Variants of a minibinder against a CREG-like protein

The target is a bacterial CREG-like beta-barrel domain-containing protein.

Target sequence: MKVDYSEVRRLLRLGAPGALGTHSASVEGYPFVSNVPYVLDGCCRPLFLLSGLAEHTRNLLADPRASLLVLEGEGGRLDQGRVTLLGRVLPATLDEAAQARYLRYQPQAADYLALGDFRFFRMEPARARFIGGFGRMGWVDACPPPAQLDSRTEARLLDALGTLAPAGVSVLGLDFEGLDVRICGVSRRLGPLPSAQDAEGLFALAADCLRRAAAQPPDSGVMAA

Starting binder, the first reference: DTDISNMSILELIDYARGFNDPSYVYISEIAYDAMDDGAPDDYIKDILRKFVEILREKRRARQ

Predicted structure:
């Protein structure tokens, strides 16, 4: 069955920590796997904030080829979707808006940045192995989203969307495919959004989506994670 | 405030635990990784002391 990279992006956008596979620099010939948080940039590439003291960081500096396994749901079930993303993970410089974006998704990263030993790394995806439930699976070459939103424009739109959000809801990120929110400490993605041609159209669609989500009767399945 | 300048790596880790901060597990894991890999003790201690100062600042801001 043919798999489109948009399915890979969907799983990556779940925001769960991933299992990062690196080439061990200290135990020759062995892979090393670590549990790492990540945040996607505007091109849907994983960003990591890594300490220079961590094993996986030393491994990446010696050989940047890596894999990232992301599981749908709580993990451990073979009938749930998953993706293995292959690519090179290299040091990255983020401007102020991009760093602010990372911190919206991962507020505790402010502590890591204050330590001064942490650096941003970015995976440039090359290929993914997608496994969906019910037999959807395959290799797919990585590609960026059809349209991207820069972090400064995103922040401006999110400020405006925040004024429309119900109490207890915060907006984390916006892209042309959906809107990420946090509800009582639990992250959720709203969408998919209809196609928009520009940032103004995207804002209108996201505002409508947020409004509809707020108007639904409360129950555990609609407004929660 | 307790004087942390002469604490060992393990004492600093134990002291930081008492703050009940969400960053504790990740930072302590990194310190253990560095110890296992033979990073200089003084470098690890410097990072942990900075972490404790961040935790102290956060606690004061909440009060």

All structures and binding outcomes here come from prediction, and none has been measured.

1. Does mutating binder Ala34 to Tyr and Asp37 to Lys help, hurt or do neither? Result: It hurts predicted binding. In the reference, these helix 2 residues respectively touch target Leu53 and form a salt bridge with target Arg58. The variant cannot be placed reliably, so crowding by tyrosine and repulsion between lysine and arginine are only possibilities.

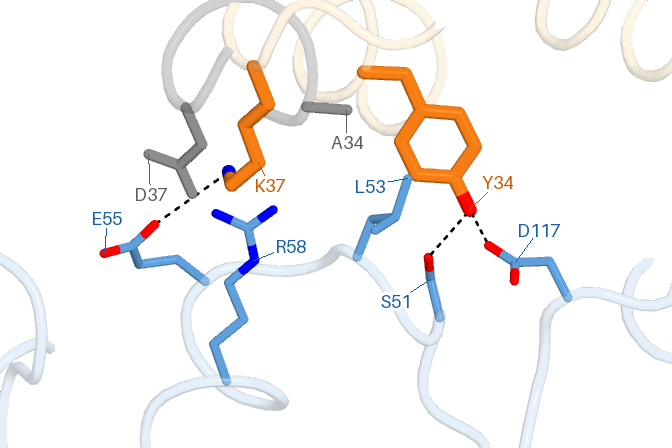
Binder Ala34 to Tyr and Asp37 to Lys, old side chains gray and new ones orange, with target residues including Leu53, Glu55 and Arg58 in blue. The close-ups each come from a single predicted structure, whose polar contacts are dashed; some don't hold up in repeat predictions, and the text doesn't count them.

2. Should binder Ile27 to Phe and Ile47 to Tyr go into affinity maturation? Result: No; they are predicted to undermine binding severely. Ile27, in helix 2, lies against target Tyr112, Leu115 and Phe118, and Ile47, in helix 3, against target Asp117. The rings may fit poorly, but no dependable binding arrangement emerges to explain the loss.

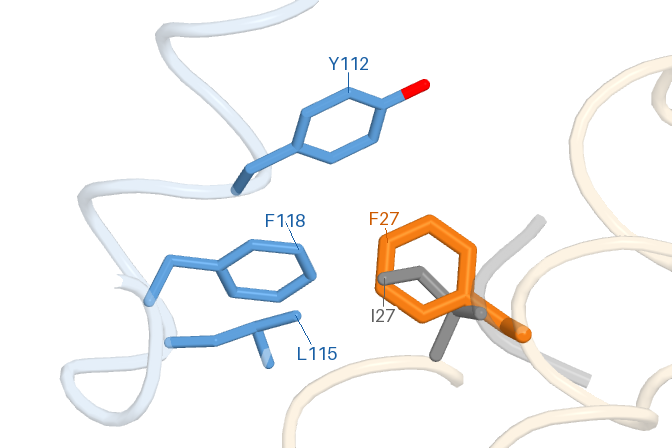
Binder Ile27 to Phe beside target Tyr112, Leu115 and Phe118.

3. Is a binder with Asn20 to Gly and Ser23 to Thr likely to gain or lose affinity? Result: Likely neither; predicted affinity holds, and the reference stays. Loop position 20 has no lasting target contact either way. In helix 2, Thr23 gives up serine's hydrogen bond to target Asp111 but touches target Gln108 as well as Tyr112, perhaps an even trade.

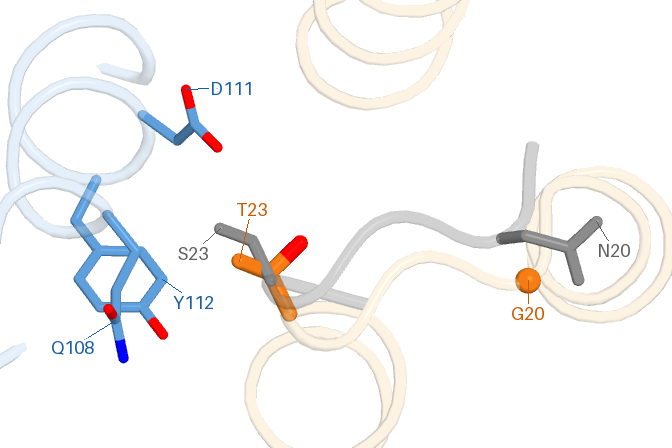
Binder Asn20 to Gly and Ser23 to Thr, with target Gln108, Asp111 and Tyr112.

4. How do binder Tyr26 to Trp and Asp37 to Asn rate? Result: They help predicted binding, and this design becomes the reference. The larger ring in helix 2 keeps target Tyr112 and Phe118 and reaches target Pro37. Asn37 exchanges the salt bridge for hydrogen bonds to target Glu55 and Arg58, removing a negative charge near that glutamate. Binder Asp33 also gains a hydrogen bond to the Glu55 backbone. Either mutation could be responsible.

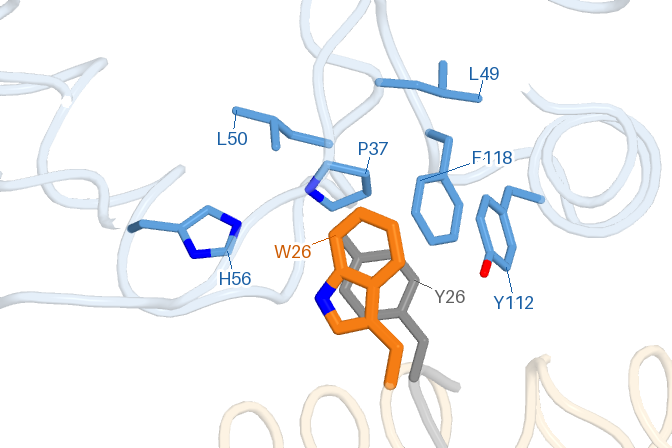
Binder Tyr26 to Trp among target Pro37, Leu50, Tyr112 and Phe118.

5. Should binder Ile47 to Trp be carried forward? Result: Yes; it is predicted to boost binding and joins the reference. Isoleucine touches only target Asp117, whereas tryptophan also hydrogen-bonds to it and covers target Leu53 and Leu115. A broad ring bearing an NH seems to suit this mix of leucines and an acid.

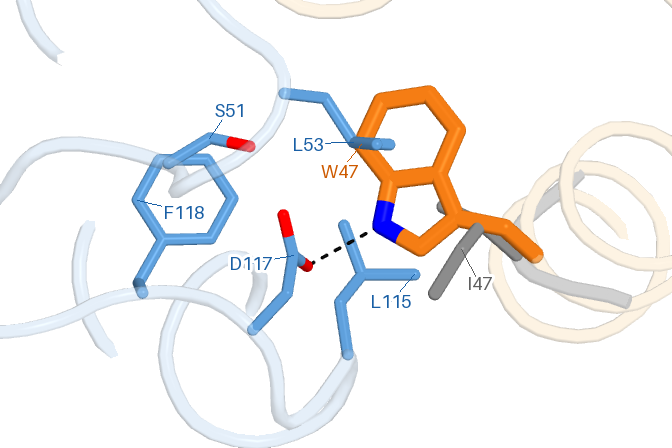
Binder Ile47 to Trp beside target Leu53, Leu115 and Asp117.

6. Would binder Ile30 to Met and Ala34 to Ile raise or lower affinity? Result: A large drop is predicted. In helix 2, Ile30 meets target Ser51, Leu53, Ala54 and Phe118, of which methionine keeps only Ser51 and Phe118. Ile34 still touches target Leu53, but binder Trp47 no longer does. Poorer fit at 30, added bulk at 34, or both may disturb the packing.

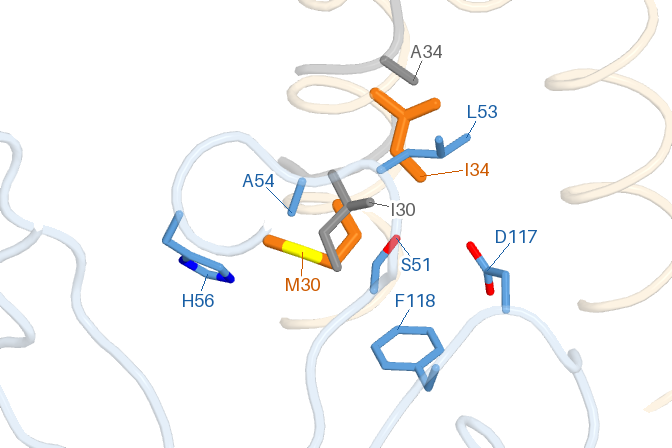
Binder Ile30 to Met and Ala34 to Ile, with target Ser51, Leu53, Ala54 and Phe118.

7. Is binder Pro22 to Ile helpful, harmful or neutral? Result: Neutral in the prediction, so it is not kept. This helix 2 proline rests on target Gln108, which isoleucine only grazes, suggesting that the contact matters little.

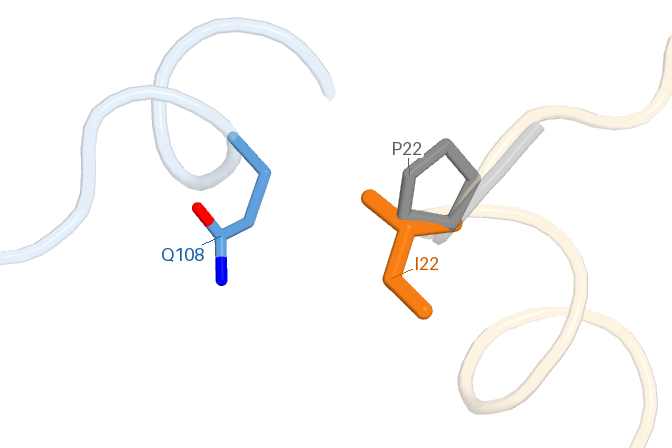
Binder Pro22 to Ile near target Gln108.

8. Do binder Ala34 to Gly and Ile54 to Val belong in affinity maturation? Result: Yes; modelled binding improves, making this the reference. Gly34 only skims target Leu53, where alanine rests against it. In helix 3, Val54 keeps target Asp111 but loses target Ala114 and Leu115. These reduced contacts do not explain the gain, though smaller residues might let the helices settle better.

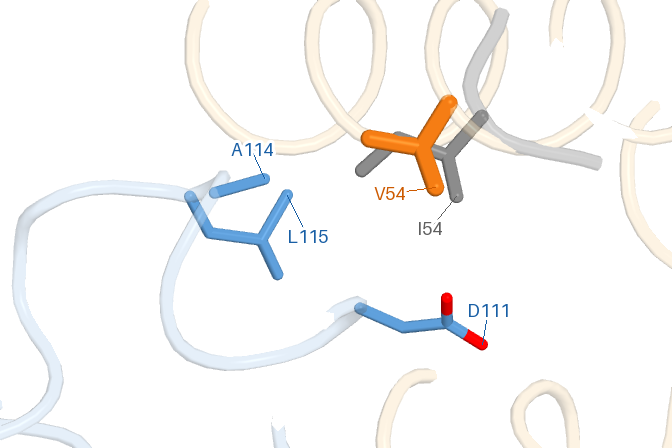
Binder Ile54 to Val beside target Asp111, Ala114 and Leu115.

9. Is affinity likely to rise or fall with binder Ser23 to Asp and Trp47 to Phe? Result: It is predicted to fall. Asp23 hydrogen-bonds to target Tyr112 instead of Gln108 and Asp111, and puts a negative charge beside the latter. Phe47 keeps tryptophan's neighbours and adds target Phe118, but cannot hydrogen-bond to target Asp117. Either change could be costly.

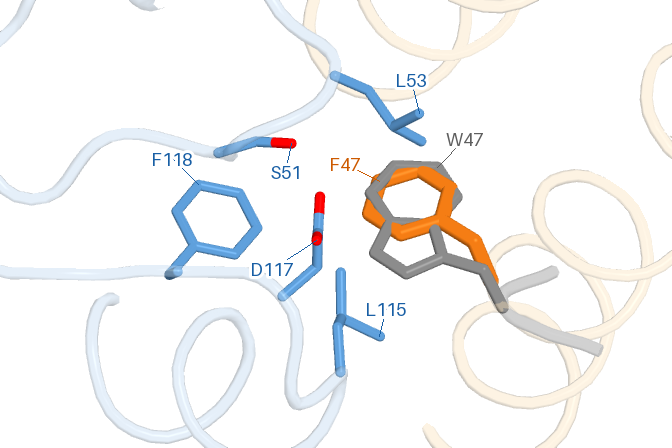
Binder Trp47 to Phe among target Leu53, Leu115, Asp117 and Phe118.

10. Do binder Ile30 to Val and Asp33 to Tyr help, hurt or make no difference? Result: They hurt predicted binding badly. The shorter valine loses target Ala54 and Phe118. Tyr33, also in helix 2, reaches target Phe32 but forfeits the hydrogen bond to the target's Glu55 backbone. The new contact apparently cannot offset the losses.

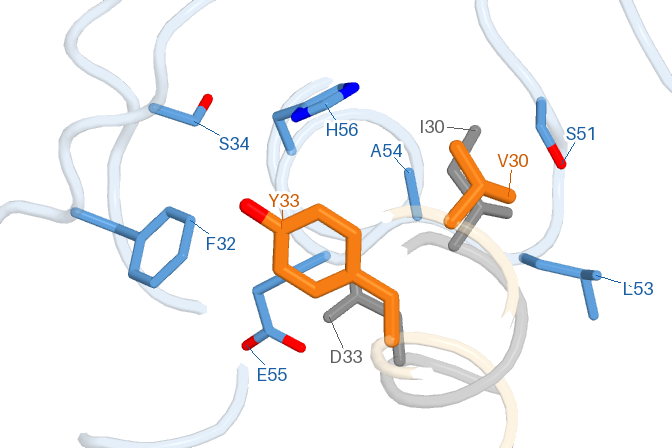
Binder Ile30 to Val and Asp33 to Tyr, with target Phe32, Leu53, Ala54 and Glu55.

11. Should binder Ile27 to Phe and Asp33 to Met be adopted? Result: No; computed binding is far weaker, and the complex is too uncertain to read contacts from. Methionine is unlikely to replace aspartate's bond to the target backbone. The similar outcome of design 2 also casts suspicion on Phe27, although neither design isolates it.

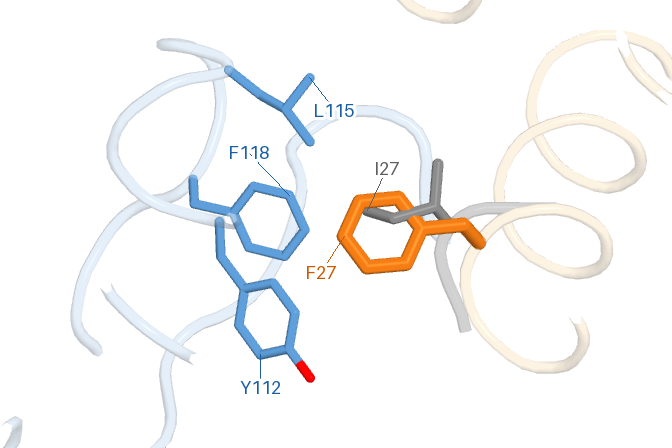
Binder Ile27 to Phe with target Tyr112, Leu115 and Phe118.

12. Would a binder with Tyr43 to Lys and Trp47 to Phe gain or lose affinity? Result: It is expected to lose affinity. Position 43, in helix 3, touches target Leu53 with either side chain. Phe47 again lacks the hydrogen bond to target Asp117, a plausible cause shared with design 9, but the lysine may contribute.

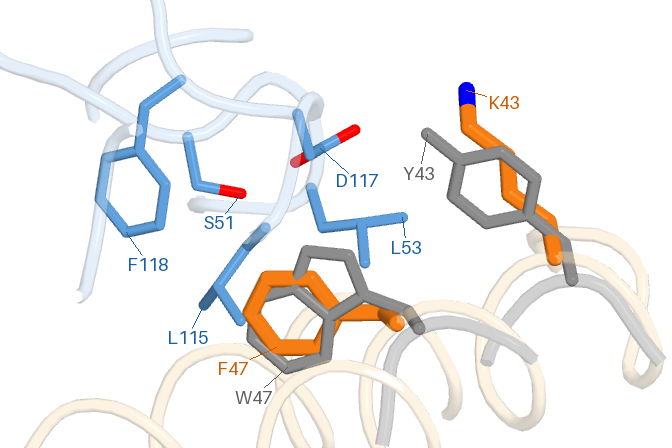
Binder Tyr43 to Lys and Trp47 to Phe, with target Leu53, Leu115 and Asp117.

13. How does binder Ser23 to Glu rate together with Trp47 to Phe? Result: The pair hurts predicted binding. Glu23 bonds to target Tyr112 in place of Gln108 and Asp111, and Phe47 drops the bond to target Asp117. The recurring loss with Phe47 suggests that tryptophan's NH matters, though a second mutation is present each time.

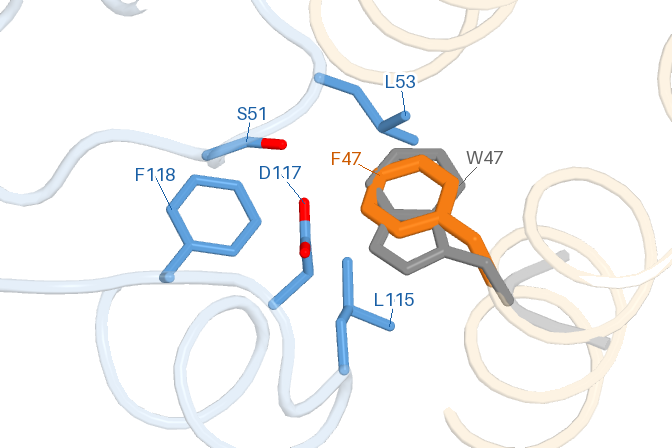
Binder Trp47 to Phe near target Leu53, Asp117 and Phe118.

14. Should binder Ser23 to Asn and Trp26 to Phe go into affinity maturation? Result: No; they are predicted to weaken binding. Asn23 keeps the hydrogen bond to target Asp111 and swaps target Gln108 for Tyr112. Phe26 loses target Leu50 and Phe118, while binder Ile27 slips off target Leu115 and Phe118. Thinner hydrophobic packing may be the cause, but the mutations cannot be separated.

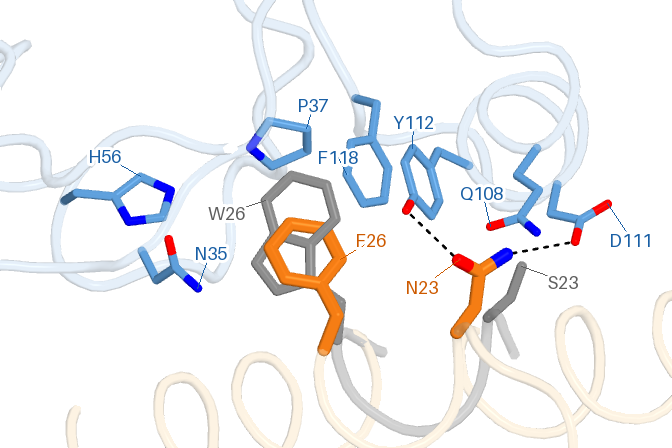
Binder Ser23 to Asn and Trp26 to Phe, with target Pro37, Asp111, Tyr112 and Phe118.

15. Is binder Trp47 to Lys likely to raise or lower affinity? Result: Predicted affinity falls sharply. Lysine bonds to the backbone of target Leu115, but loses the ring's packing against target Leu53 and Leu115 and its hydrogen bond to target Asp117. A positive charge near that acid seems a poor substitute for covering the leucines.

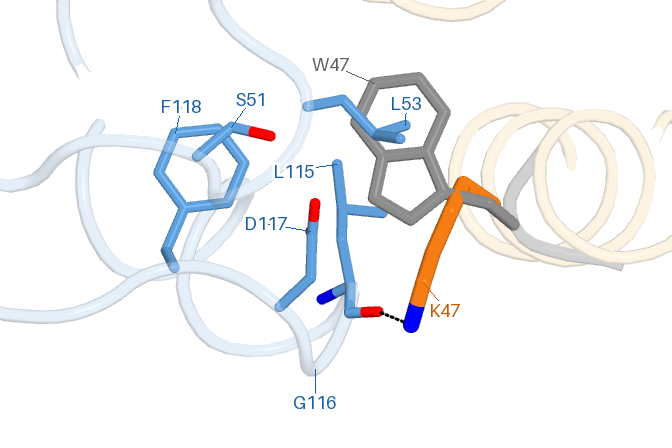
Binder Trp47 to Lys beside target Leu53, Leu115 and Asp117.

16. Does binder Lys50 to Leu help, hurt or do neither? Result: Neither; modelled binding is about the same, and the reference keeps lysine. Both side chains reach from helix 3 to target Leu115, so lysine's carbon chain may already suffice. Binder Phe51 loses its contact with that leucine, possibly cancelling any benefit.

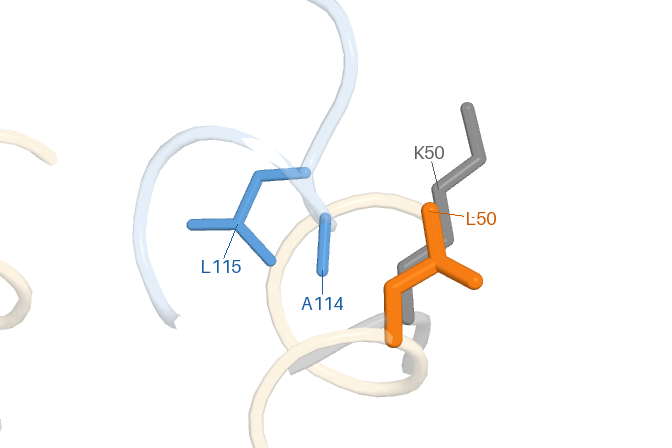
Binder Lys50 to Leu near target Ala114 and Leu115.

17. Are binder Pro22 to Ile and Phe51 to Val worth carrying forward? Result: No; predicted binding suffers greatly. Ile22 loses a faint contact with target Gln108. Val51, in helix 3, still touches target Leu115, but binder Trp26 loses target Leu50 and binder Ile27 loses target Phe118. Since Pro22 to Ile alone is neutral on an earlier reference, valine is the likelier cause, perhaps because the ring it replaces braces the binding face.

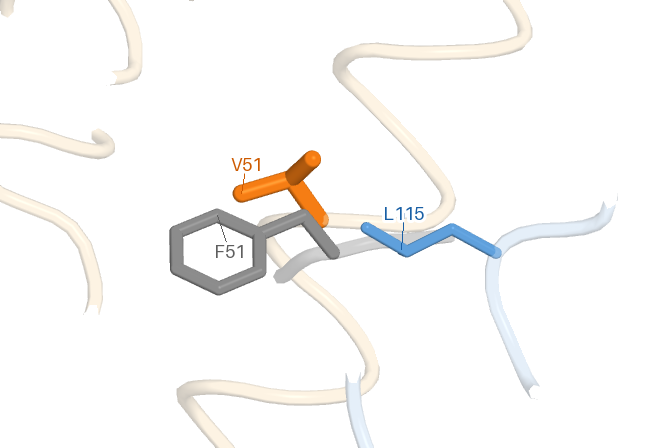
Binder Phe51 to Val beside target Leu115.

18. Would the binder gain or lose affinity with Asp33 to Asn? Result: A large loss is predicted. The hydrogen bond moves from the backbone of target Glu55 to that of Leu53, and binder residues 30 and 33 both lose touch with target Ala54. Despite their similar size, the carboxylate seems to anchor this backbone better than the amide.

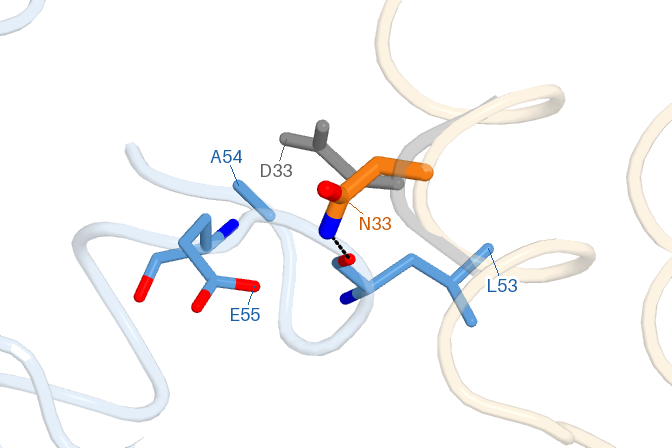
Binder Asp33 to Asn with target Leu53, Ala54 and Glu55.

The best overall is design 8, predicted to bind far better than the start. It carries Tyr26 to Trp, Ala34 to Gly, Asp37 to Asn, Ile47 to Trp and Ile54 to Val.

Its sequence: DTDISNMSILELIDYARGFNDPSYVWISEIAYDGMDNGAPDDYIKDWLRKFVEVLREKRRARQ

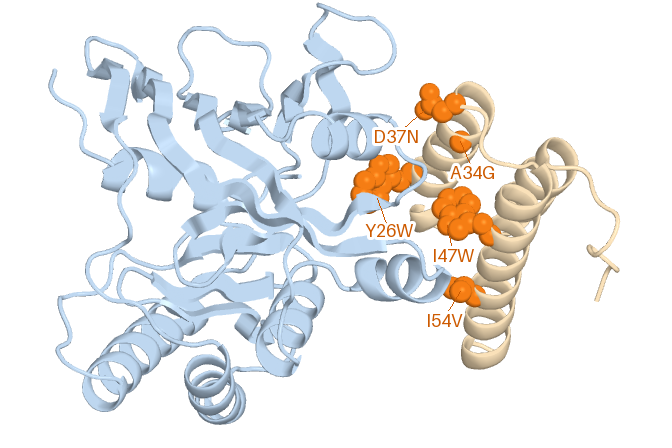
The final complex, with the target pale blue, the binder pale orange and side chains that differ from the start as orange spheres.

Against this target, the predictions favor a hydrophobic face on binder helices 2 and 3 that covers target Leu53, Tyr112, Leu115 and Phe118, edged with hydrogen bonds. The clearest preferences are for binder Trp47, which spans the leucines and bonds to target Asp117, and binder Asp33, which holds the target's Glu55 backbone. Paired mutations suggest, less firmly, that the binder should have large rings at 26 and 51, isoleucines at 27 and 30, small residues at 34 and 54, a neutral amide at 37, and serine or threonine at 23. Binder positions 22 and 50 tolerate the hydrophobic replacements tried. The predictions disfavor lysine at 47 and even a conservative change at 33, and, with less certainty, phenylalanine at 26, 27 or 47, acids at 23 and bulk at 34.